The binder covers a surface made of β-strands and their connecting loops, with aromatic, aliphatic and charged side chains, on the barrel-sandwich domain of a bacterial RND efflux pump membrane fusion protein. The structures described here are computed, and every effect on binding comes from a prediction model, not from a laboratory test.

Target sequence: MVGLVISGIVIQRVLQSKRYTKVRPQTGEVTEAVYGLGKVKSNRRYEVKLGVISTVRELYVNEGDVVKAGQNLVRIDSNVVFKAPFDGTVTMINNFEGETALPQSVILRMEDLKDRFIELSVEQEGALRVQKGQMARVSFESLRGEVLVGKVKAIFPKGDEFIADVEISNLGASILPGMTADVSIEIGKIKGTLVPLKALRNGTLSVERDGHIQKIKVEVGLVDGLSAEIKSGDLMPTDEILVPKE

Starting binder, a 69-residue minibinder: MTVEEFLEKAAKSKDVESGAIYSVEGKRVVIKWSTLYDRNDNPIRILHAAVYDADDPDNPKFIQLRRDS

Each candidate carries one or more swaps in the binder and is compared with the parent sequence, the best design up to that point.

The first candidate swaps Val30 to Lys in strand 2 and Arg39 to Met in the following loop. Predicted affinity is lower, and the model cannot place the binder with confidence. In the parent, Val30 only grazes target Val80, whereas Arg39 hydrogen-bonds to target Asn43, lies against Phe117 and forms salt bridges with Asp165 and Glu167. Methionine cannot pair with these acids, a plausible cause, although the new lysine may also contribute.

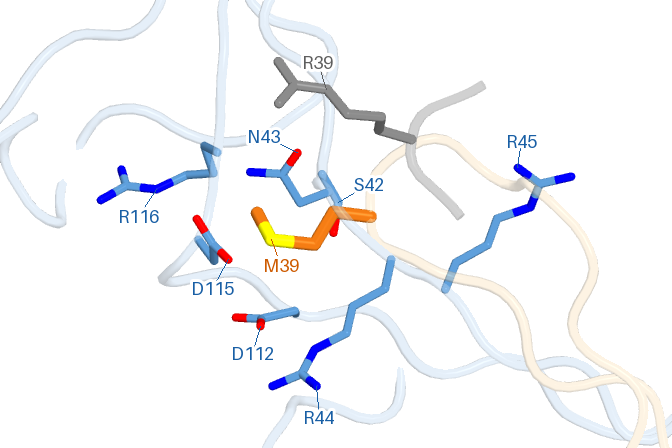
Arg39 to Met, overlaid on the parent's pose near target Asn43, Arg44 and Arg45, with the old side chain gray, the new one orange and target residues blue. Each close-up shows one of several predicted models, with close polar atoms joined by dashes; only those that persist from model to model count as bonds in the text.

Swapping Phe62 to Asn in strand 4 is predicted to boost binding. The phenyl ring rests on target Asn79, Val80 and Val81. Asparagine still touches Val81 and adds hydrogen bonds to the backbone of Asn79 and Val81, suggesting that this exposed stretch of main chain suits a polar partner. This candidate becomes the parent sequence.

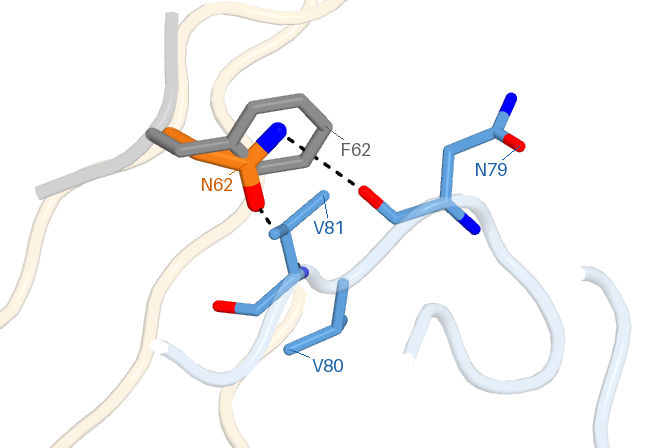
Phe62 to Asn beside target Asn79, Val80 and Val81.

With Lys32 to Met in strand 2 and Asn40 to Asp in the loop, the modelled interaction gets much stronger. Lys32 lies across target Ile76, Val80 and Phe82 and pairs with Asp77. Methionine gives up the salt bridge but keeps those hydrophobic neighbors and also reaches Leu50 and Val52, so an uncharged chain probably fits the patch better. Asp40, like the asparagine before it, only brushes target Lys158. The contacts point toward Met32, but neither swap is tried alone. Both are carried forward.

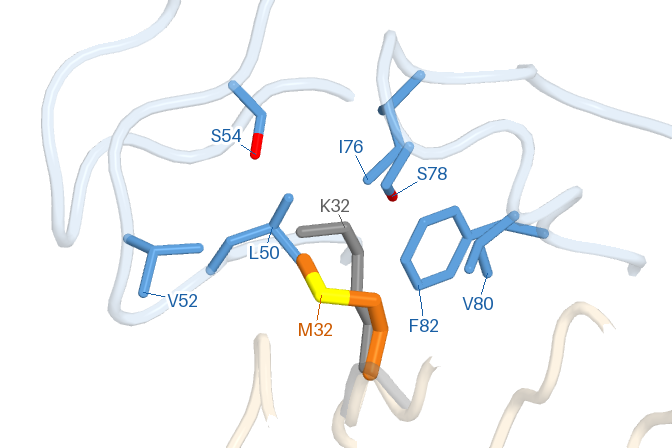
Lys32 to Met among target Leu50, Val52, Ile76, Val80 and Phe82.

Glu25 to Asp leaves predicted affinity essentially unchanged. Neither acid makes lasting contact with the target from this loop, and the parent is kept.

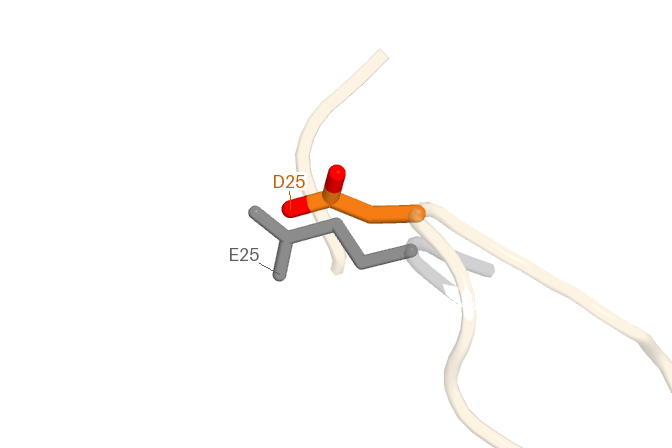
Glu25 to Asp, with no target residue near enough to draw.

Leu36 to Glu, in strand 2, is likewise neutral in the predictions. Glutamate preserves the leucine's contact with target Phe86 and adds a salt bridge to Arg44. However, binder His48 loses its hydrogen bond to target Tyr46, and binder Asp40 and Arg66 come near like charges on the target. These effects may cancel, and the swap is not retained.

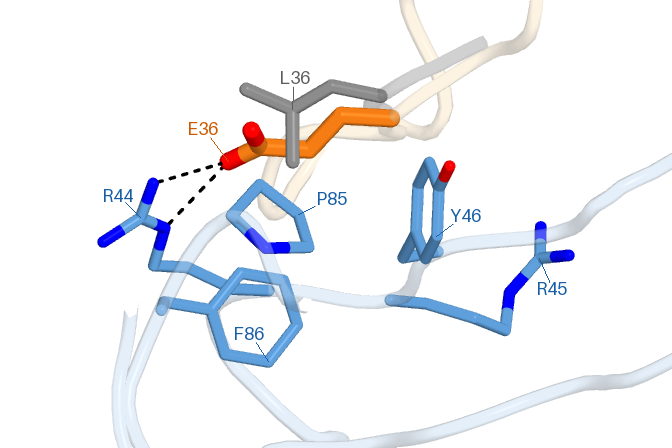
Leu36 to Glu near target Arg44, Tyr46 and Phe86.

Combining Asp41 to Gly in strand 3 with Asn62 to Met brings a large predicted loss. Glycine forfeits the aspartate's salt bridges to target Lys41 and Arg45 and may also loosen the strand. Methionine still meets target Val80 and Val81 but lacks the asparagine's hydrogen bonds to the target backbone. Either swap, or both, could be responsible.

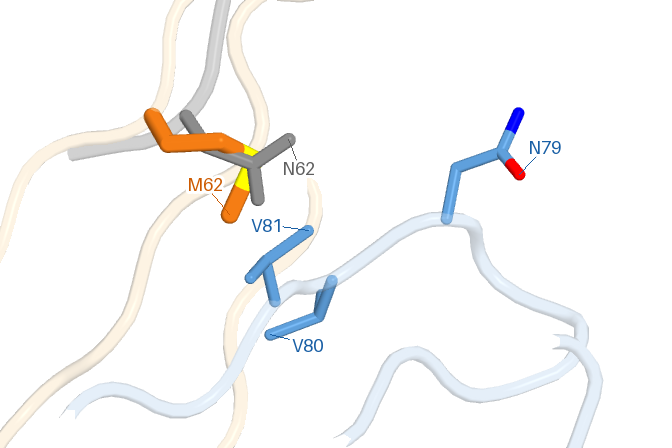
Asn62 to Met beside target Asn79, Val80 and Val81.

Ser34 to Asn, in strand 2, is expected to reduce affinity sharply. Serine nestles against target Tyr46 and Phe82 and hydrogen-bonds to the tyrosine. Asparagine touches both rings and Val48, but its hydrogen bond goes to the backbone of target Lys49 instead. Farther away, binder Tyr52 loses its bonds to target Ser78 and Asn79. The larger side chain may be disturbing how the binder sits.

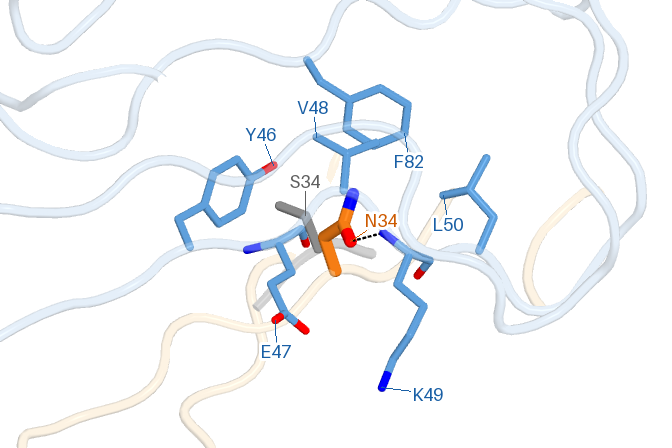
Ser34 to Asn near target Tyr46, Val48, Lys49 and Phe82.

For Ser34 to Arg, predicted affinity is also far lower. No reliable binding arrangement emerges, so there are no new contacts to interpret. A long, charged chain is presumably hard to accommodate where serine fits against target Tyr46 and Phe82. Ser34 stays.

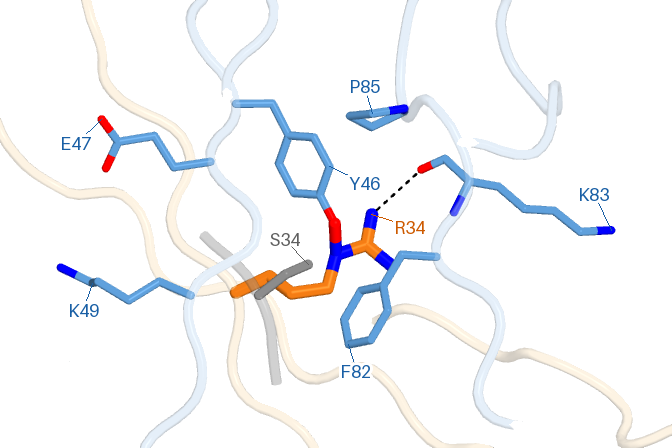
Ser34 to Arg near target Tyr46, Glu47 and Phe82.

Arg39 to Ile is predicted to diminish binding. Isoleucine keeps the main-chain hydrogen bond with target Asn43 and the contact with Phe117, but loses the additional bond to Asn43 and the salt bridge to Asp165. Although it also removes a positive charge from beside target Lys153, arginine's polar contacts appear to matter more.

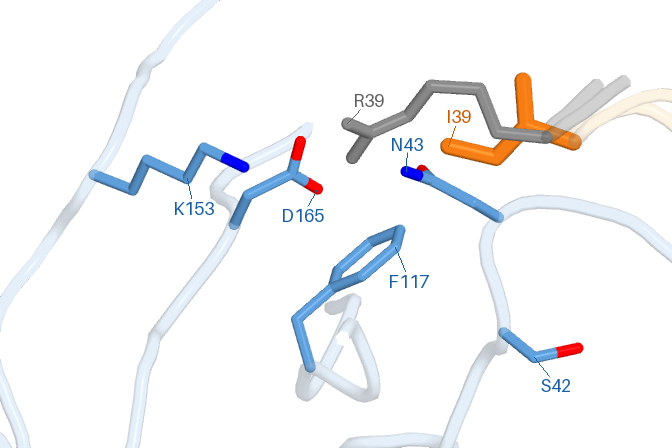
Arg39 to Ile near target Asn43, Phe117, Lys153 and Asp165.

Together, Glu25 to Asp, His48 to Asn in strand 3 and the loop swap Pro60 to Ile give a predicted gain. Asp25 remains out of contact and was neutral alone. Asn48 still touches target Phe82 but drops the histidine's contact with Val80 and hydrogen bond to Tyr46, while Ile60 rests on target Asn79 as proline does. Elsewhere, binder Arg39 gains a salt bridge to target Glu119 and binder Asn62 a backbone hydrogen bond to target Lys83, while binder Tyr52 loses its hydrogen bonds. These mixed changes do not clearly explain the gain or single out a swap. All three enter the parent sequence.

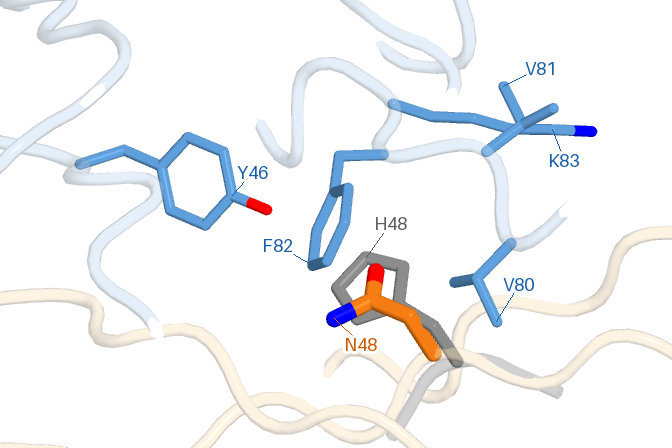
His48 to Asn near target Tyr46, Val80 and Phe82.

The modelled interaction gets much weaker with Ser34 to Arg, Arg39 to Phe and Asp41 to Glu, and the binder's placement becomes uncertain. Arg34, which had this effect alone in an earlier parent, may be sufficient. Phenylalanine also cannot replace the salt bridges from Arg39 to target Glu119 and Asp165. Whether glutamate could stand in for Asp41 opposite target Arg45 remains unknown.

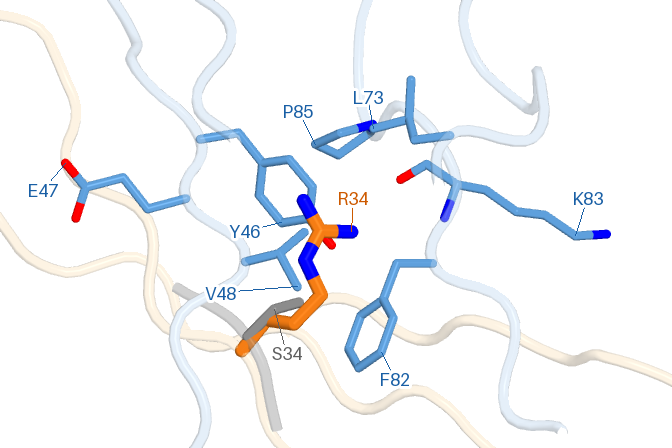
Ser34 to Arg, overlaid on the parent's pose near target Tyr46, Val48 and Phe82.

A candidate with Ser34 to Thr, Asp41 to Thr and Asn48 to Gln shows a large predicted loss. Thr34 reproduces the serine's contacts, including the hydrogen bond to target Tyr46, and Gln48 still meets target Phe82. Thr41, however, loses the salt bridge to target Arg45, and neighboring binder Asp40 switches from target Lys158 to Lys153. Removing the acid at position 41 is a likely contributor, though crowding by the two larger side chains cannot be excluded.

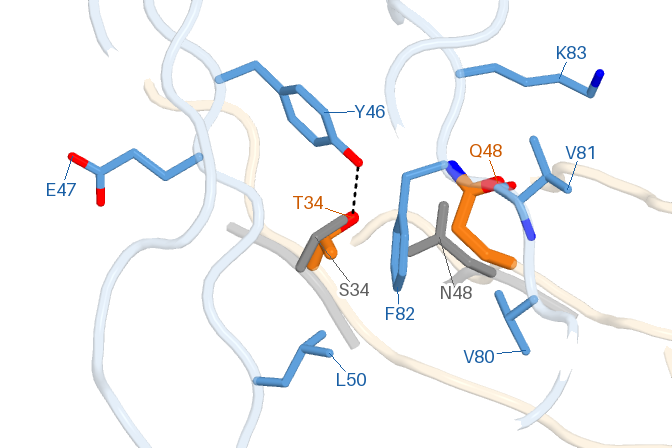
Ser34 to Thr and Asn48 to Gln near target Tyr46, Val80 and Phe82.

Tyr22 to Phe in strand 1, paired with the loop swap Arg66 to Pro, makes little difference to predicted affinity. Neither ring at position 22 engages the target. Proline gives up the arginine's contact with target Pro85, which therefore seems dispensable. The parent stands.

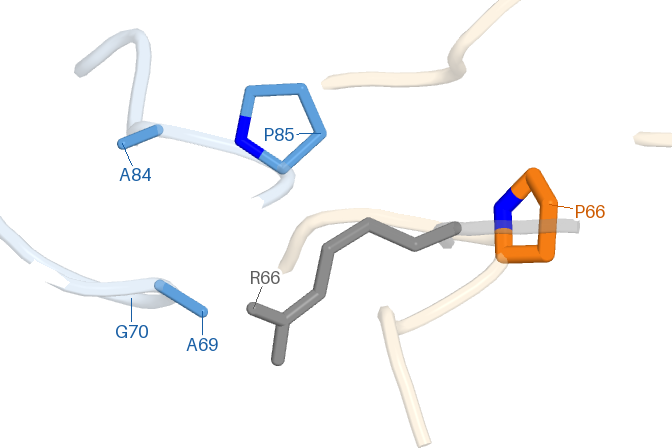
Arg66 to Pro near target Ala84 and Pro85.

Ala49 to Gln, in strand 3, is expected to reduce affinity greatly. Both residues merely skim target Val80, and the modest hydrogen-bond changes at binder Arg39 and Asn62 do not readily explain so large an effect. Since its neighbors at positions 48 and 50 face the target, this side chain probably points into the binder, where glutamine could disrupt packing.

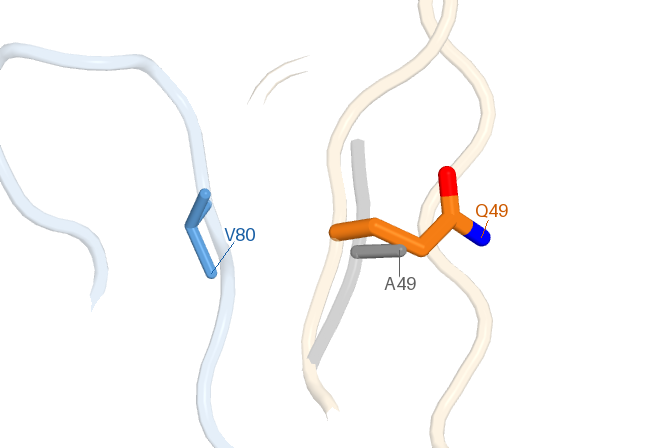
Ala49 to Gln near target Val80.

Ala10 to Val has no appreciable effect on predicted binding. Neither residue in this position of helix 1 makes steady contact with the target, and alanine is retained.

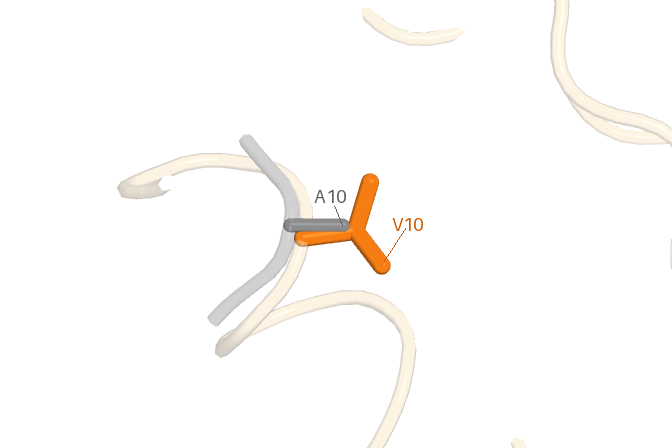
Ala10 to Val, with no target residue close enough to show.

The best design overall carries Glu25 to Asp, Lys32 to Met, Asn40 to Asp, His48 to Asn, Pro60 to Ile and Phe62 to Asn. Its interface is modelled with confidence, and its predicted affinity is far higher than that of the starting binder.

Final sequence: MTVEEFLEKAAKSKDVESGAIYSVDGKRVVIMWSTLYDRDDNPIRILNAAVYDADDPDNIKNIQLRRDS

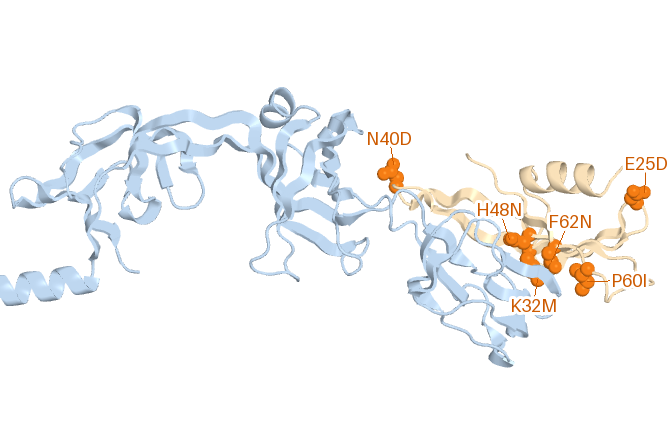
The final complex, with the target pale blue, the binder pale orange and side chains that differ from the start as orange spheres.

The predictions favor a binder that pairs its backbone with the target's strand, as binder Thr35 and Tyr37 do with target Glu47 and Arg45. Beside this pairing, position 34 is best left as a small serine that hydrogen-bonds to target Tyr46. The target patch of Val52, Ile76, Val80 and Phe82 appears to suit a flexible hydrophobic residue such as methionine at binder position 32, while the target backbone around Val81 suits asparagine at position 62. At the charged end, the models favor binder Arg39 facing target Glu119 and Asp165, and probably binder Asp41 facing target Arg45, although that acid is only ever changed alongside other residues. Asp40, Asn48 and Ile60 belong to improved candidates, but their individual value is unresolved, and the swaps tried at binder positions 10, 22, 25, 36 and 66 matter little. The predictions argue against asparagine or arginine at position 34, a hydrophobic replacement for Arg39, removal of the charge at position 41, and glutamine in place of the small Ala49.